Designing a nanobody against the bovine urokinase receptor

The target is a UPAR/Ly6 domain of the Bos taurus urokinase plasminogen activator surface receptor: LRCLQCENTTSCSVEECTPGQDLCRTTVLSVWEGGNEMNVVRKGCTHPDKTNRSMSYRAADQIITLSETVCRSDLCNKPNPGRDATVSRNRY

The starting binder is a 116-residue nanobody: QLQLVESGGGLVQAGGSMRLSCAASGTSYPEYMGWHRQAPGKQRELVAKILGDGTRYDDSVKGRFTISRDNTKNTVYLQMNSLKVEDTAVYYCAAVDTTYEIKLYWGQGTQVTVSS

In silico complex, binder last:
Amino acid sequence: LRCLQCENTTSCSVEECTPGQDLCRTTVLSVWEGGNEMNVVRKGCTHPDKTNRSMSYRAADQIITLSETVCRSDLCNKPNPGRDATVSRNRY
Amino acid sequence: QLQLVESGGGLVQAGGSMRLSCAASGTSYPEYMGWHRQAPGKQRELVAKILGDGTRYDDSVKGRFTISRDNTKNTVYLQMNSLKVEDTAVYYCAAVDTTYEIKLYWGQGTQVTVSS
């Protein structure tokens, strides 16, 4: 399986997944404070026991959210250009 | 899995400088790293944060404090200049790891005391 690997939003390469990693992922980490948002998007290979998930943490006056989506086809985790990191992975 | 070790705290006179370090030990590179502080009788508050290439500061420390990261050492630093008595607090490092278990981690804290 091949997946996009992105360590930031602008630099991506093709990752050949190791045996046992049969999913591609997109992970969005957002930090909200006072109506302001910072975010980062990561892409890569992941293990087949992963499912779509989201989590939230509170740290002081911040809300830290994480959204992760997975898919099973070759290079299926291509970016959705022009959309911010607040795009919900729980959308229908 | 991820351990955070703060160092560099201590006693300093007002107007002085101090550098805190937070080393993240483990197998991953934390996406979010930040410094929080808690003064006696107060709630823990954000001081500075770094997420990817972005940094943000609390207004009370802008221009005096600088957060930076050494990705080769998985270490974040807080350079604190022009220190004030109101900066006295326990300073905590926080991190979010997205490689293995997605979880918020905290260090044990380091005391910074600014005397007048």
């Amino acid at each position: 399986l091949r997946c996009l690997q992105c360590e930031n939003t602008t630099s991506c390469s093709v990752e050949e997944c190791t045996p046992g990693q049969d999913l591609c992922r997109t992970t969005v980490l957002s930090v909200w404070e006072g109506g302001n948002e910072m975010n980062v998007v990561r892409k890569g290979c992941t293990h087949p026991d992963k499912t779509n998930r989201s989590m939230s943490y509170r740290a002081a006056d911040q809300i830290i959210t994480l959204s992760e989506t997975v898919c099973r086809s070759d290079l299926c985790n291509k970016p959705n250009p022009g959309r911010d990191a607040t795009v919900s992975r729980n959308r229908y | 899995q991820l351990q955070l070790v703060e160092s560099g705290g201590g006693l300093v006179q007002a107007g002085g400088s101090m550098r805190l370090s937070c080393a993240a030990s483990g197998t991953s590179y934390p996406e979010y790293m930040g410094w929080h502080r808690q003064a006696p009788g107060k709630q823990r508050e954000l001081v500075a944060k770094i997420l990817g290439d972005g940094t943000r500061y609390d207004d009370s420390v802008k221009g005096r404090f600088t957060i930076s990261r050494d990705n080769t050492k998985n270490t974040v630093y807080l350079q604190m200049n022009s220190l004030k008595v109101e900066d006295t607090a326990v300073y905590y490092c926080a991190a979010v790891d997205t490689t293995y278990e997605i979880k918020l981690y905290w260090g044990q804290g380091t005391q910074v005391t600014v005397s007048s």

The site lies mostly on the target's strands, where nonpolar Leu29, Val31, Met38, Val40, Met55, Ile64 and Leu66 are joined by Tyr57 and charged Arg25, Glu33, Arg42 and Arg53. Numbering is sequential along each chain rather than by an antibody scheme, and CDR1 to CDR3 are the nanobody's binding loops. All structures and binding outcomes are computed, and none has been tested experimentally.

1. Problem: Binder Arg56 touches target Asn36 and Met38. In CDR3, Val96 meets target Leu29 and Ile64, Ile102 meets target Arg53, Met55, Tyr57 and Leu66, and Lys103 grazes target Tyr57. What affinity change is expected from Arg56Tyr, Val96Ala, Ile102Trp and Lys103Val?

Solution: A large decrease, so the starting design remains the current lead. The model cannot place this binder reliably. Reshaping two nonpolar contacts may spoil the fit, but no single change can be blamed.

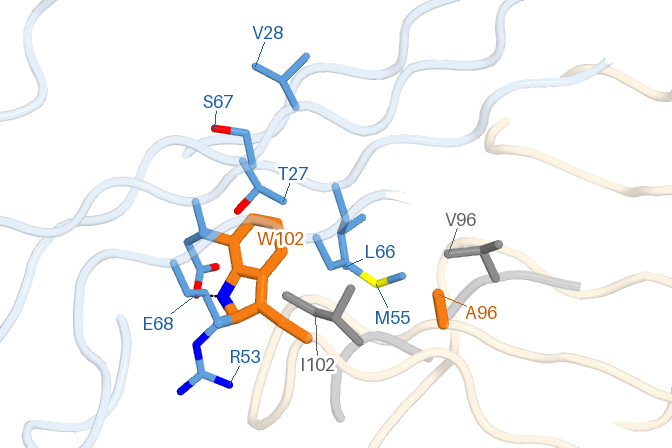
Ile102Trp and Val96Ala near target Arg53, Met55 and Leu66, with old side chains gray, new ones orange and target residues blue. In every panel, a dashed line is a polar contact in that particular model; the text follows the consensus of the predictions, so the two can differ.

2. Problem: In CDR3, Thr98 rests against target Thr27 and Leu66. Does Thr98Ile compromise recognition?

Solution: No, predicted recognition is about the same, and the current lead stays. Isoleucine keeps target Leu66 and adds a backbone hydrogen bond to target Arg53, suggesting that the threonine hydroxyl is dispensable.

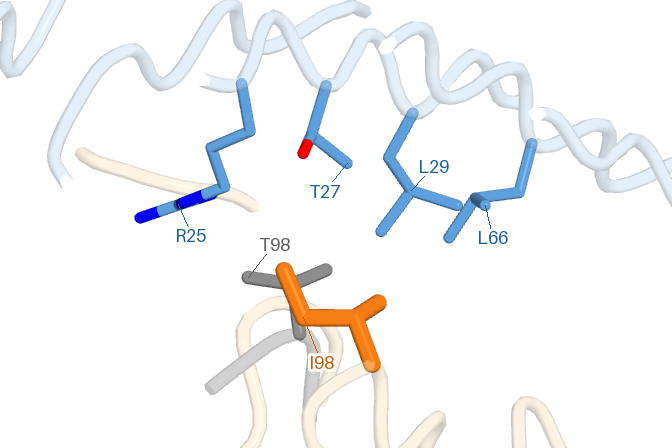
Thr98Ile beside target Thr27 and Leu66.

3. Problem: Binder Arg56 contacts target Asn36 and Met38, while binder Ile102 lies against target Arg53, Met55 and Leu66. Predict the consequence of Arg56Phe and Ile102Asp for engagement.

Solution: Probably no change, and neither is kept. Phenylalanine meets target Glu33 and Asn36. Aspartate loses target Leu66 but forms a salt bridge with target Arg53, which may compensate.

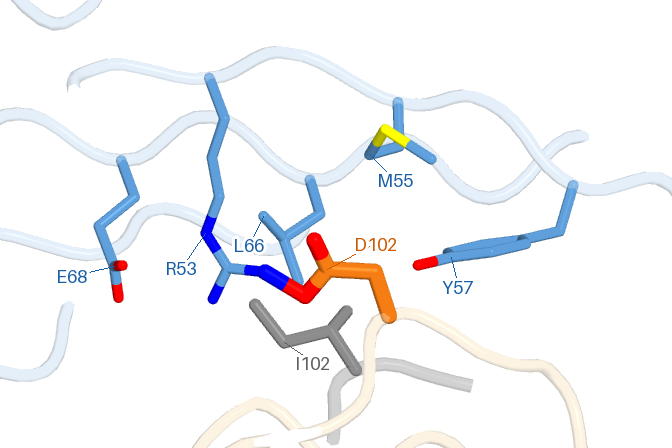
Ile102Asp among target Arg53, Met55 and Tyr57.

4. Problem: In CDR1, Glu31 pairs with target Arg42, and Tyr32 contacts target Val31, Gln62 and Ile64. Binder Gly54 grazes target Met38, and binder Thr98 meets target Thr27 and Leu66. Could Glu31Phe, Tyr32Leu, Gly54Asn and Thr98Val boost binding?

Solution: Yes, a slight boost is predicted, and all four enter the current lead. Phenylalanine covers target Thr27, Leu29, Val40 and Arg42, while asparagine hydrogen-bonds to the backbone of target Asn39. Leucine retains target Val31, and valine target Leu66. Broader packing may help, though the credit cannot be divided.

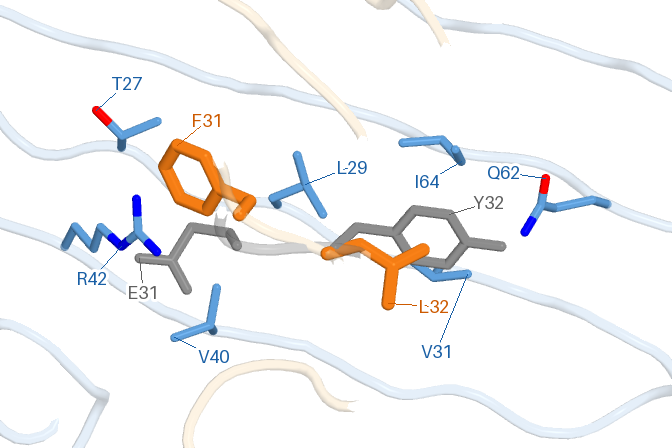
Glu31Phe and Tyr32Leu with target Leu29, Val31, Val40 and Arg42.

5. Problem: Binder Phe31 covers the patch around target Val40, Asn54 contacts target Met38 and Asn39, Thr99 bonds through backbone to target Arg53, and binder Met33 has no lasting contact. What affinity change is expected from Phe31Glu, Met33Arg, Asn54Leu and Thr99Ser?

Solution: None to speak of, so the current lead stands. Glutamate pairs with target Arg42, perhaps offsetting lost packing. Serine keeps the backbone bond, leucine hardly reaches the target, and arginine finds no steady partner.

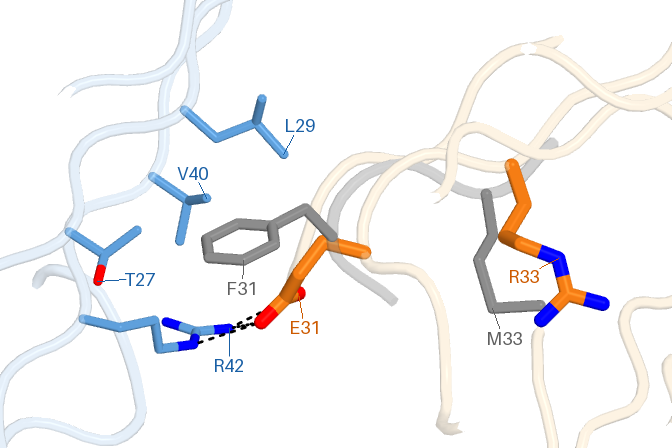
Phe31Glu and Met33Arg, shown with target Val40 and Arg42.

6. Problem: Binder Leu32 touches target Val31, and binder Asn54 target Met38 and Asn39. In CDR3, Val98 contacts target Arg53 and Leu66, and Glu101 brushes target Met55. Do Leu32Glu, Asn54Gln, Val98Met and Glu101Trp compromise recognition?

Solution: Yes, predicted recognition suffers greatly, and the changes are dropped. No reliable binding arrangement emerges. A charge beside nonpolar target Val31 is one possible cause, added bulk another.

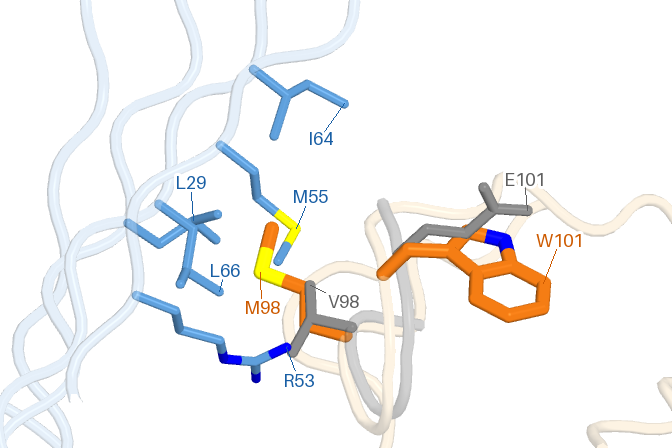
Val98Met and Glu101Trp near target Arg53, Met55 and Leu66.

7. Problem: In CDR3, Thr99 makes a backbone hydrogen bond to target Arg53. Predict the consequence of Thr99Trp for engagement.

Solution: Probably no change, so threonine stays. Tryptophan keeps the bond and reaches target His47 and Lys50, but binder Tyr29 loses target Arg42. The gains and losses may cancel.

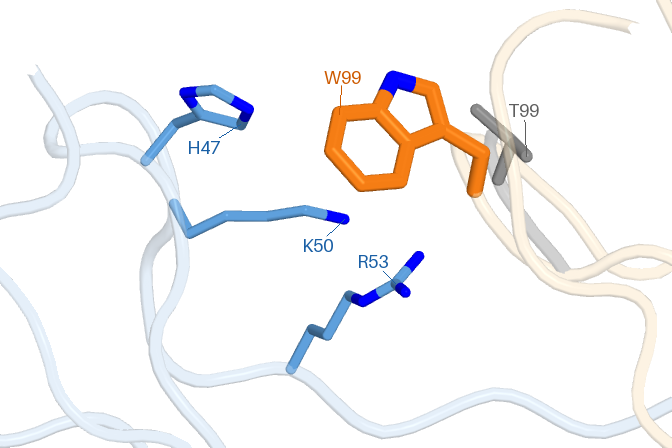
Thr99Trp with target His47, Lys50 and Arg53.

8. Problem: In CDR1, Tyr29 lies against target Arg42 and makes a backbone bond to it, whereas Asp97 in CDR3 has no stable contact. Could Tyr29Asp and Asp97Glu boost binding?

Solution: Yes, predicted binding improves, and both join the current lead. Aspartate keeps the backbone bond but sits near like-charged target Glu7, while glutamate still lacks a partner. The contacts do not clearly explain the gain, though attraction to target Arg42 may contribute.

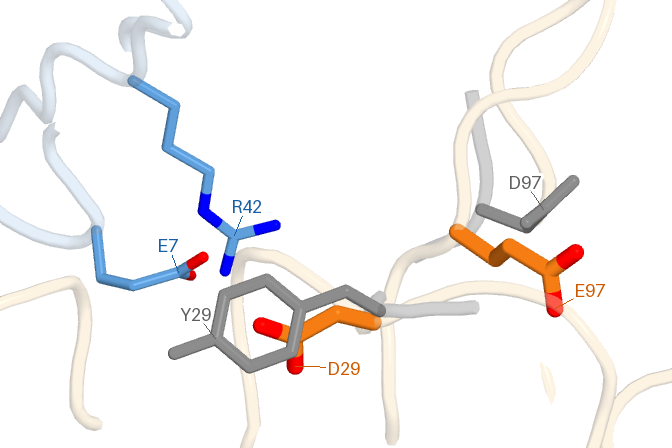
Tyr29Asp and Asp97Glu, shown with target Glu7 and Arg42.

9. Problem: In CDR2, Leu51 nestles against target Leu29, Met38, Asn39 and Val40. What affinity change is expected from Leu51Phe?

Solution: Essentially none, and leucine stays. The ring keeps target Met38 and Val40, trading the other two for target Thr86. This patch apparently accepts either hydrophobic side chain.

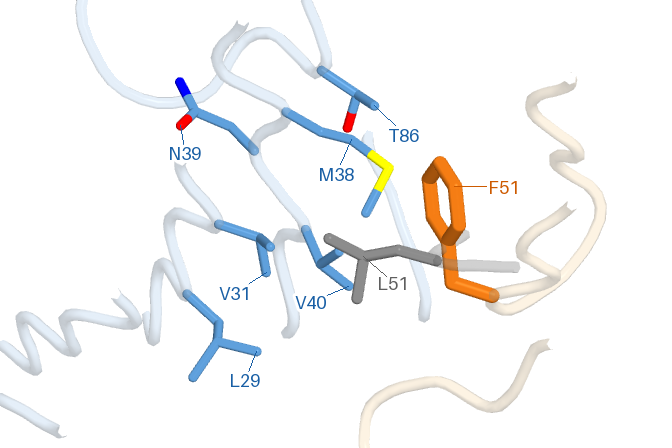
Leu51Phe among target Met38, Val40 and Thr86.

10. Problem: In CDR1, Pro30 makes a backbone hydrogen bond to target Arg42. Does Pro30Val compromise recognition?

Solution: No, predicted recognition improves slightly, and valine enters the current lead. The bond persists, while binder Asp29 loses both its backbone bond to target Arg42 and its closeness to target Glu7. Removing proline's constraint may let the loop settle better.

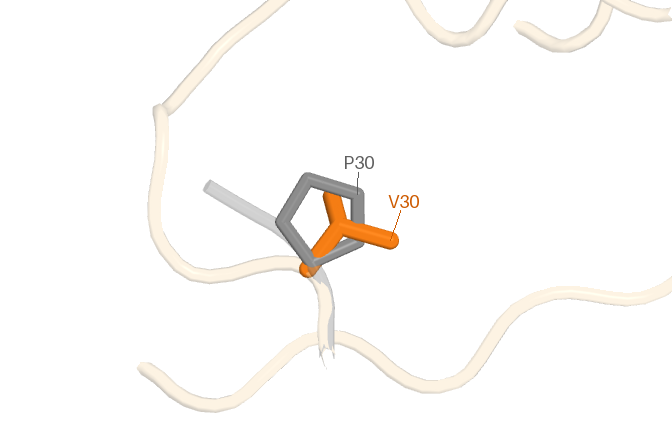
Pro30Val, with no target residue near enough to draw.

11. Problem: In CDR2, Lys49 contacts target Glu33, Met38 and Gln62, Ile50 grazes target Met38, and Leu51 covers the patch around target Val40. Binder Thr99 bonds to target Arg53. Predict the consequence of Lys49Ile, Ile50Val, Leu51Tyr and Thr99Ile for engagement.

Solution: Probably much weaker engagement, so none is kept. The binder docks differently: its Ile49 lacks lysine's polar contacts, although its Tyr51 still meets target Leu29, Met38 and Val40. Altering three consecutive residues may disrupt the fit of CDR2.

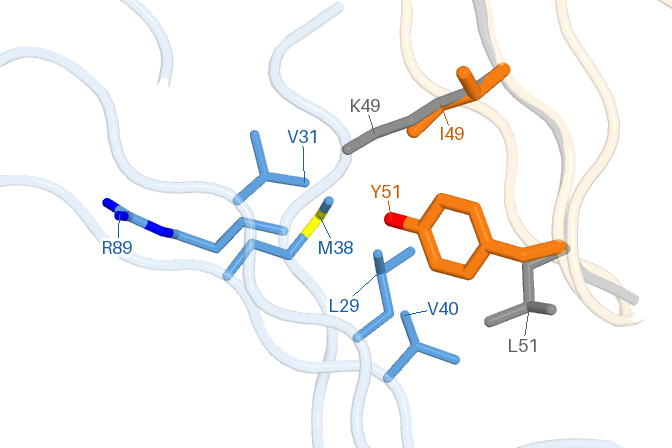
Leu51Tyr and Lys49Ile near target Leu29, Val31 and Met38, with the old binder laid onto the new pose.

12. Problem: Binder Val30 contacts target Arg42 through a backbone hydrogen bond. Could Val30Tyr boost binding?

Solution: No, predicted binding falls sharply, and valine stays. The bond survives, but binder Phe31, Lys49 and Asn54 lose contacts with target Val40, Gln62 and Met38, respectively. The bulky ring may disturb the interface indirectly by shifting CDR1.

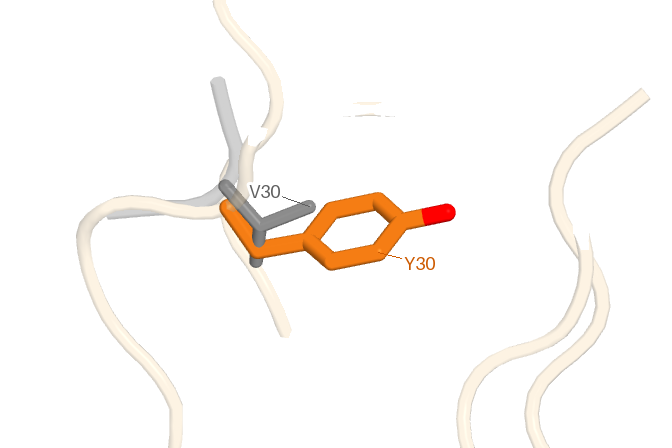
Val30Tyr, with no target residue within drawing range.

13. Problem: Binder Asp29 only brushes target Arg25 and Arg42. What affinity change is expected from Asp29Tyr?

Solution: A decrease, so aspartate stays. Tyrosine leans on target Arg42, but binder Val30 loses its bond to that arginine. This lone reversal supports a role for aspartate in design 8, plausibly through attraction to the target's arginines.

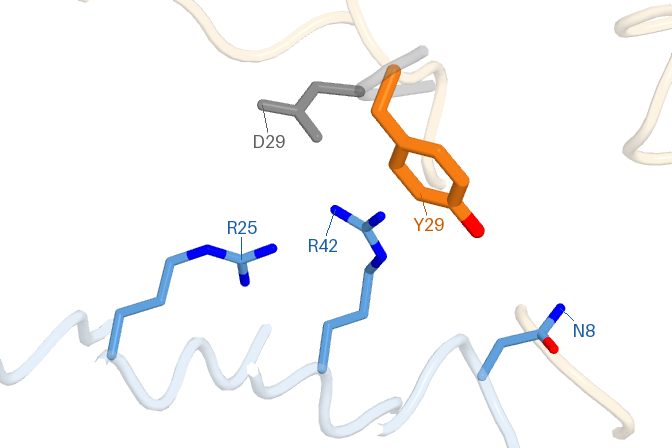
Asp29Tyr near target Asn8, Arg25 and Arg42.

14. Problem: Binder Phe31 covers target Thr27, Leu29, Val40 and Arg42, while binder Lys49 forms a salt bridge with target Glu33. Do Phe31Gln and Lys49Thr compromise recognition?

Solution: Yes, predicted recognition weakens, and both are dropped. Glutamine hydrogen-bonds to target Asn8, and threonine to target Glu33 and Gln62. Of the ring's partners, glutamine keeps only target Val40, so lost packing is a plausible cause, though neither change is isolated.

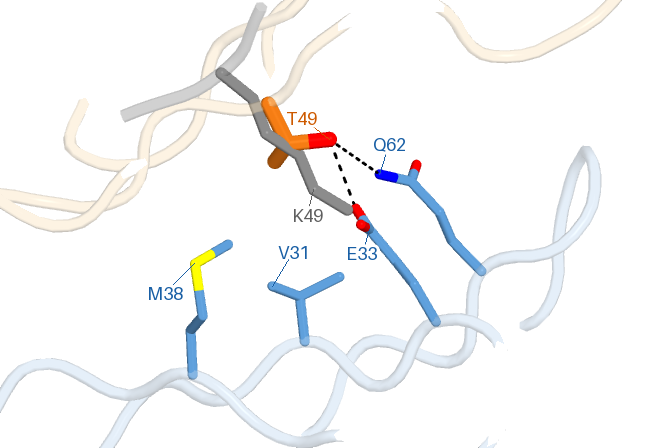
Lys49Thr with target Glu33, Met38 and Gln62.

15. Problem: Binder Phe31 covers that same patch, and Leu104 in CDR3 rests on target Tyr57. Predict the consequence of Phe31Glu and Leu104Glu for engagement.

Solution: Probably weaker engagement, so the current lead stands. Binder Glu31 pairs with target Arg42, and binder Glu104 hydrogen-bonds to target Tyr57 and Gln62. These bonds may not repay the cost of stripping water from two charges. Since design 5 tolerates Phe31Glu, either Leu104Glu or the differing context may matter.

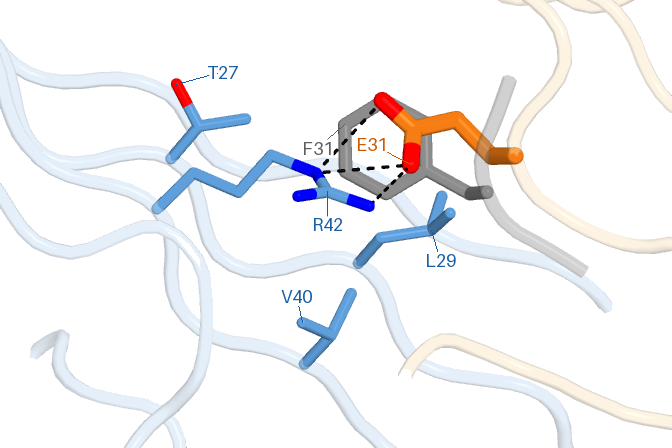
Phe31Glu beside target Thr27, Leu29, Val40 and Arg42.

16. Problem: Binder Lys49 pairs with target Glu33 and also contacts target Met38 and Gln62. Could Lys49Glu boost binding?

Solution: No, predicted binding stays level, and lysine remains. Glutamate keeps target Met38 and Gln62 despite facing like-charged target Glu33, while binder Arg56 gains hydrogen bonds to the target backbone. The salt bridge appears replaceable.

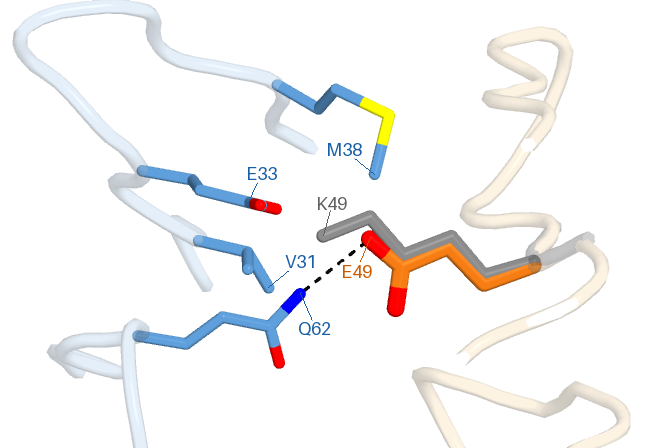
Lys49Glu with target Glu33, Met38 and Gln62.

17. Problem: In CDR2, Asp53 lightly touches target Asn8 and Thr10. What affinity change is expected from Asp53Asn?

Solution: An increase, and asparagine joins the current lead. It merely grazes target Asn8, so contacts do not explain the gain. Removing an unpaired charge at the interface's edge may help.

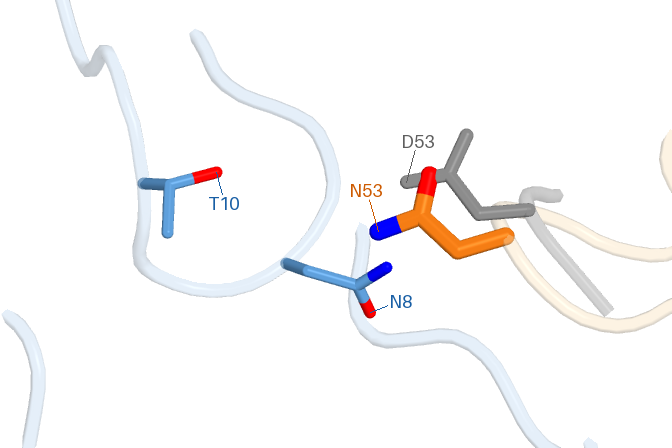
Asp53Asn near target Asn8 and Thr10.

18. Problem: In CDR3, Val98 sits against target Leu66. Does Val98Arg compromise recognition?

Solution: Yes, predicted recognition declines, and valine stays. Arginine keeps that contact, hydrogen-bonds to target Thr46 and pairs with target Glu68, but also approaches target Arg25 and Arg53. Repulsion probably outweighs the new bonds.

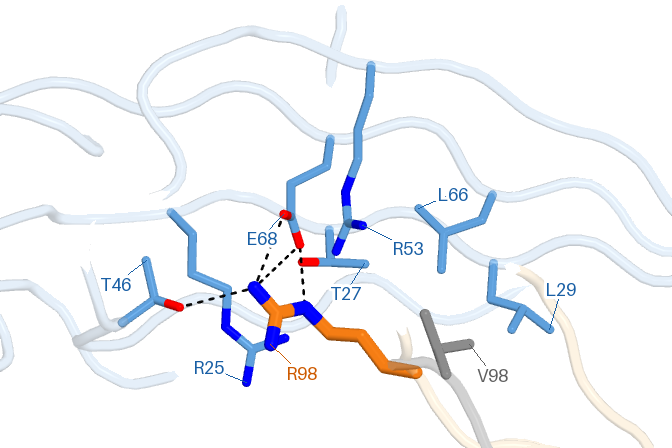
Val98Arg among target Arg25, Arg53, Leu66 and Glu68.

Design 17 is the best overall and is predicted to bind far better than the start: QLQLVESGGGLVQAGGSMRLSCAASGTSDVFLMGWHRQAPGKQRELVAKILGNNTRYDDSVKGRFTISRDNTKNTVYLQMNSLKVEDTAVYYCAAVEVTYEIKLYWGQGTQVTVSS

It carries Tyr29Asp, Pro30Val, Glu31Phe, Tyr32Leu, Asp53Asn, Gly54Asn, Asp97Glu and Thr98Val, and its interface is modeled with moderate confidence.

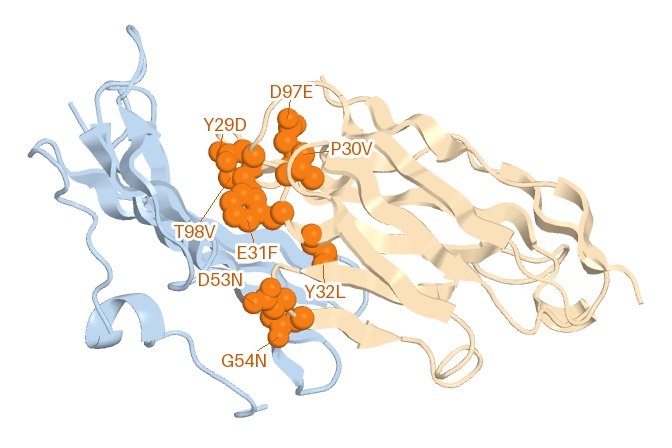
The final complex, with the target pale blue, the binder pale orange and side chains that differ from the start as orange spheres.

In CDR1, the predictions favor aspartate at 29, which forms salt bridges with target Arg25 and Arg42 in the final model, and compact valine at 30. Phenylalanine at 31 covers target Thr27, Leu29, Val40 and Arg42, although its benefit is never isolated.

In CDR2, they favor neutral asparagine over aspartate at 53, and accept leucine or phenylalanine at 51 against target Met38 and Val40. Binder Asn54 bonds to the target backbone, and position 49 tolerates either charge. In CDR3, a small branched residue at 98 suits target Leu66, while binder Val96, Ile102 and Leu104 together cover target Met55, Tyr57 and Ile64.

The predictions argue against tyrosine at binder position 29 or 30 and arginine at 98. They also suggest caution in replacing several nonpolar contacts at once, even when new hydrogen bonds or salt bridges appear.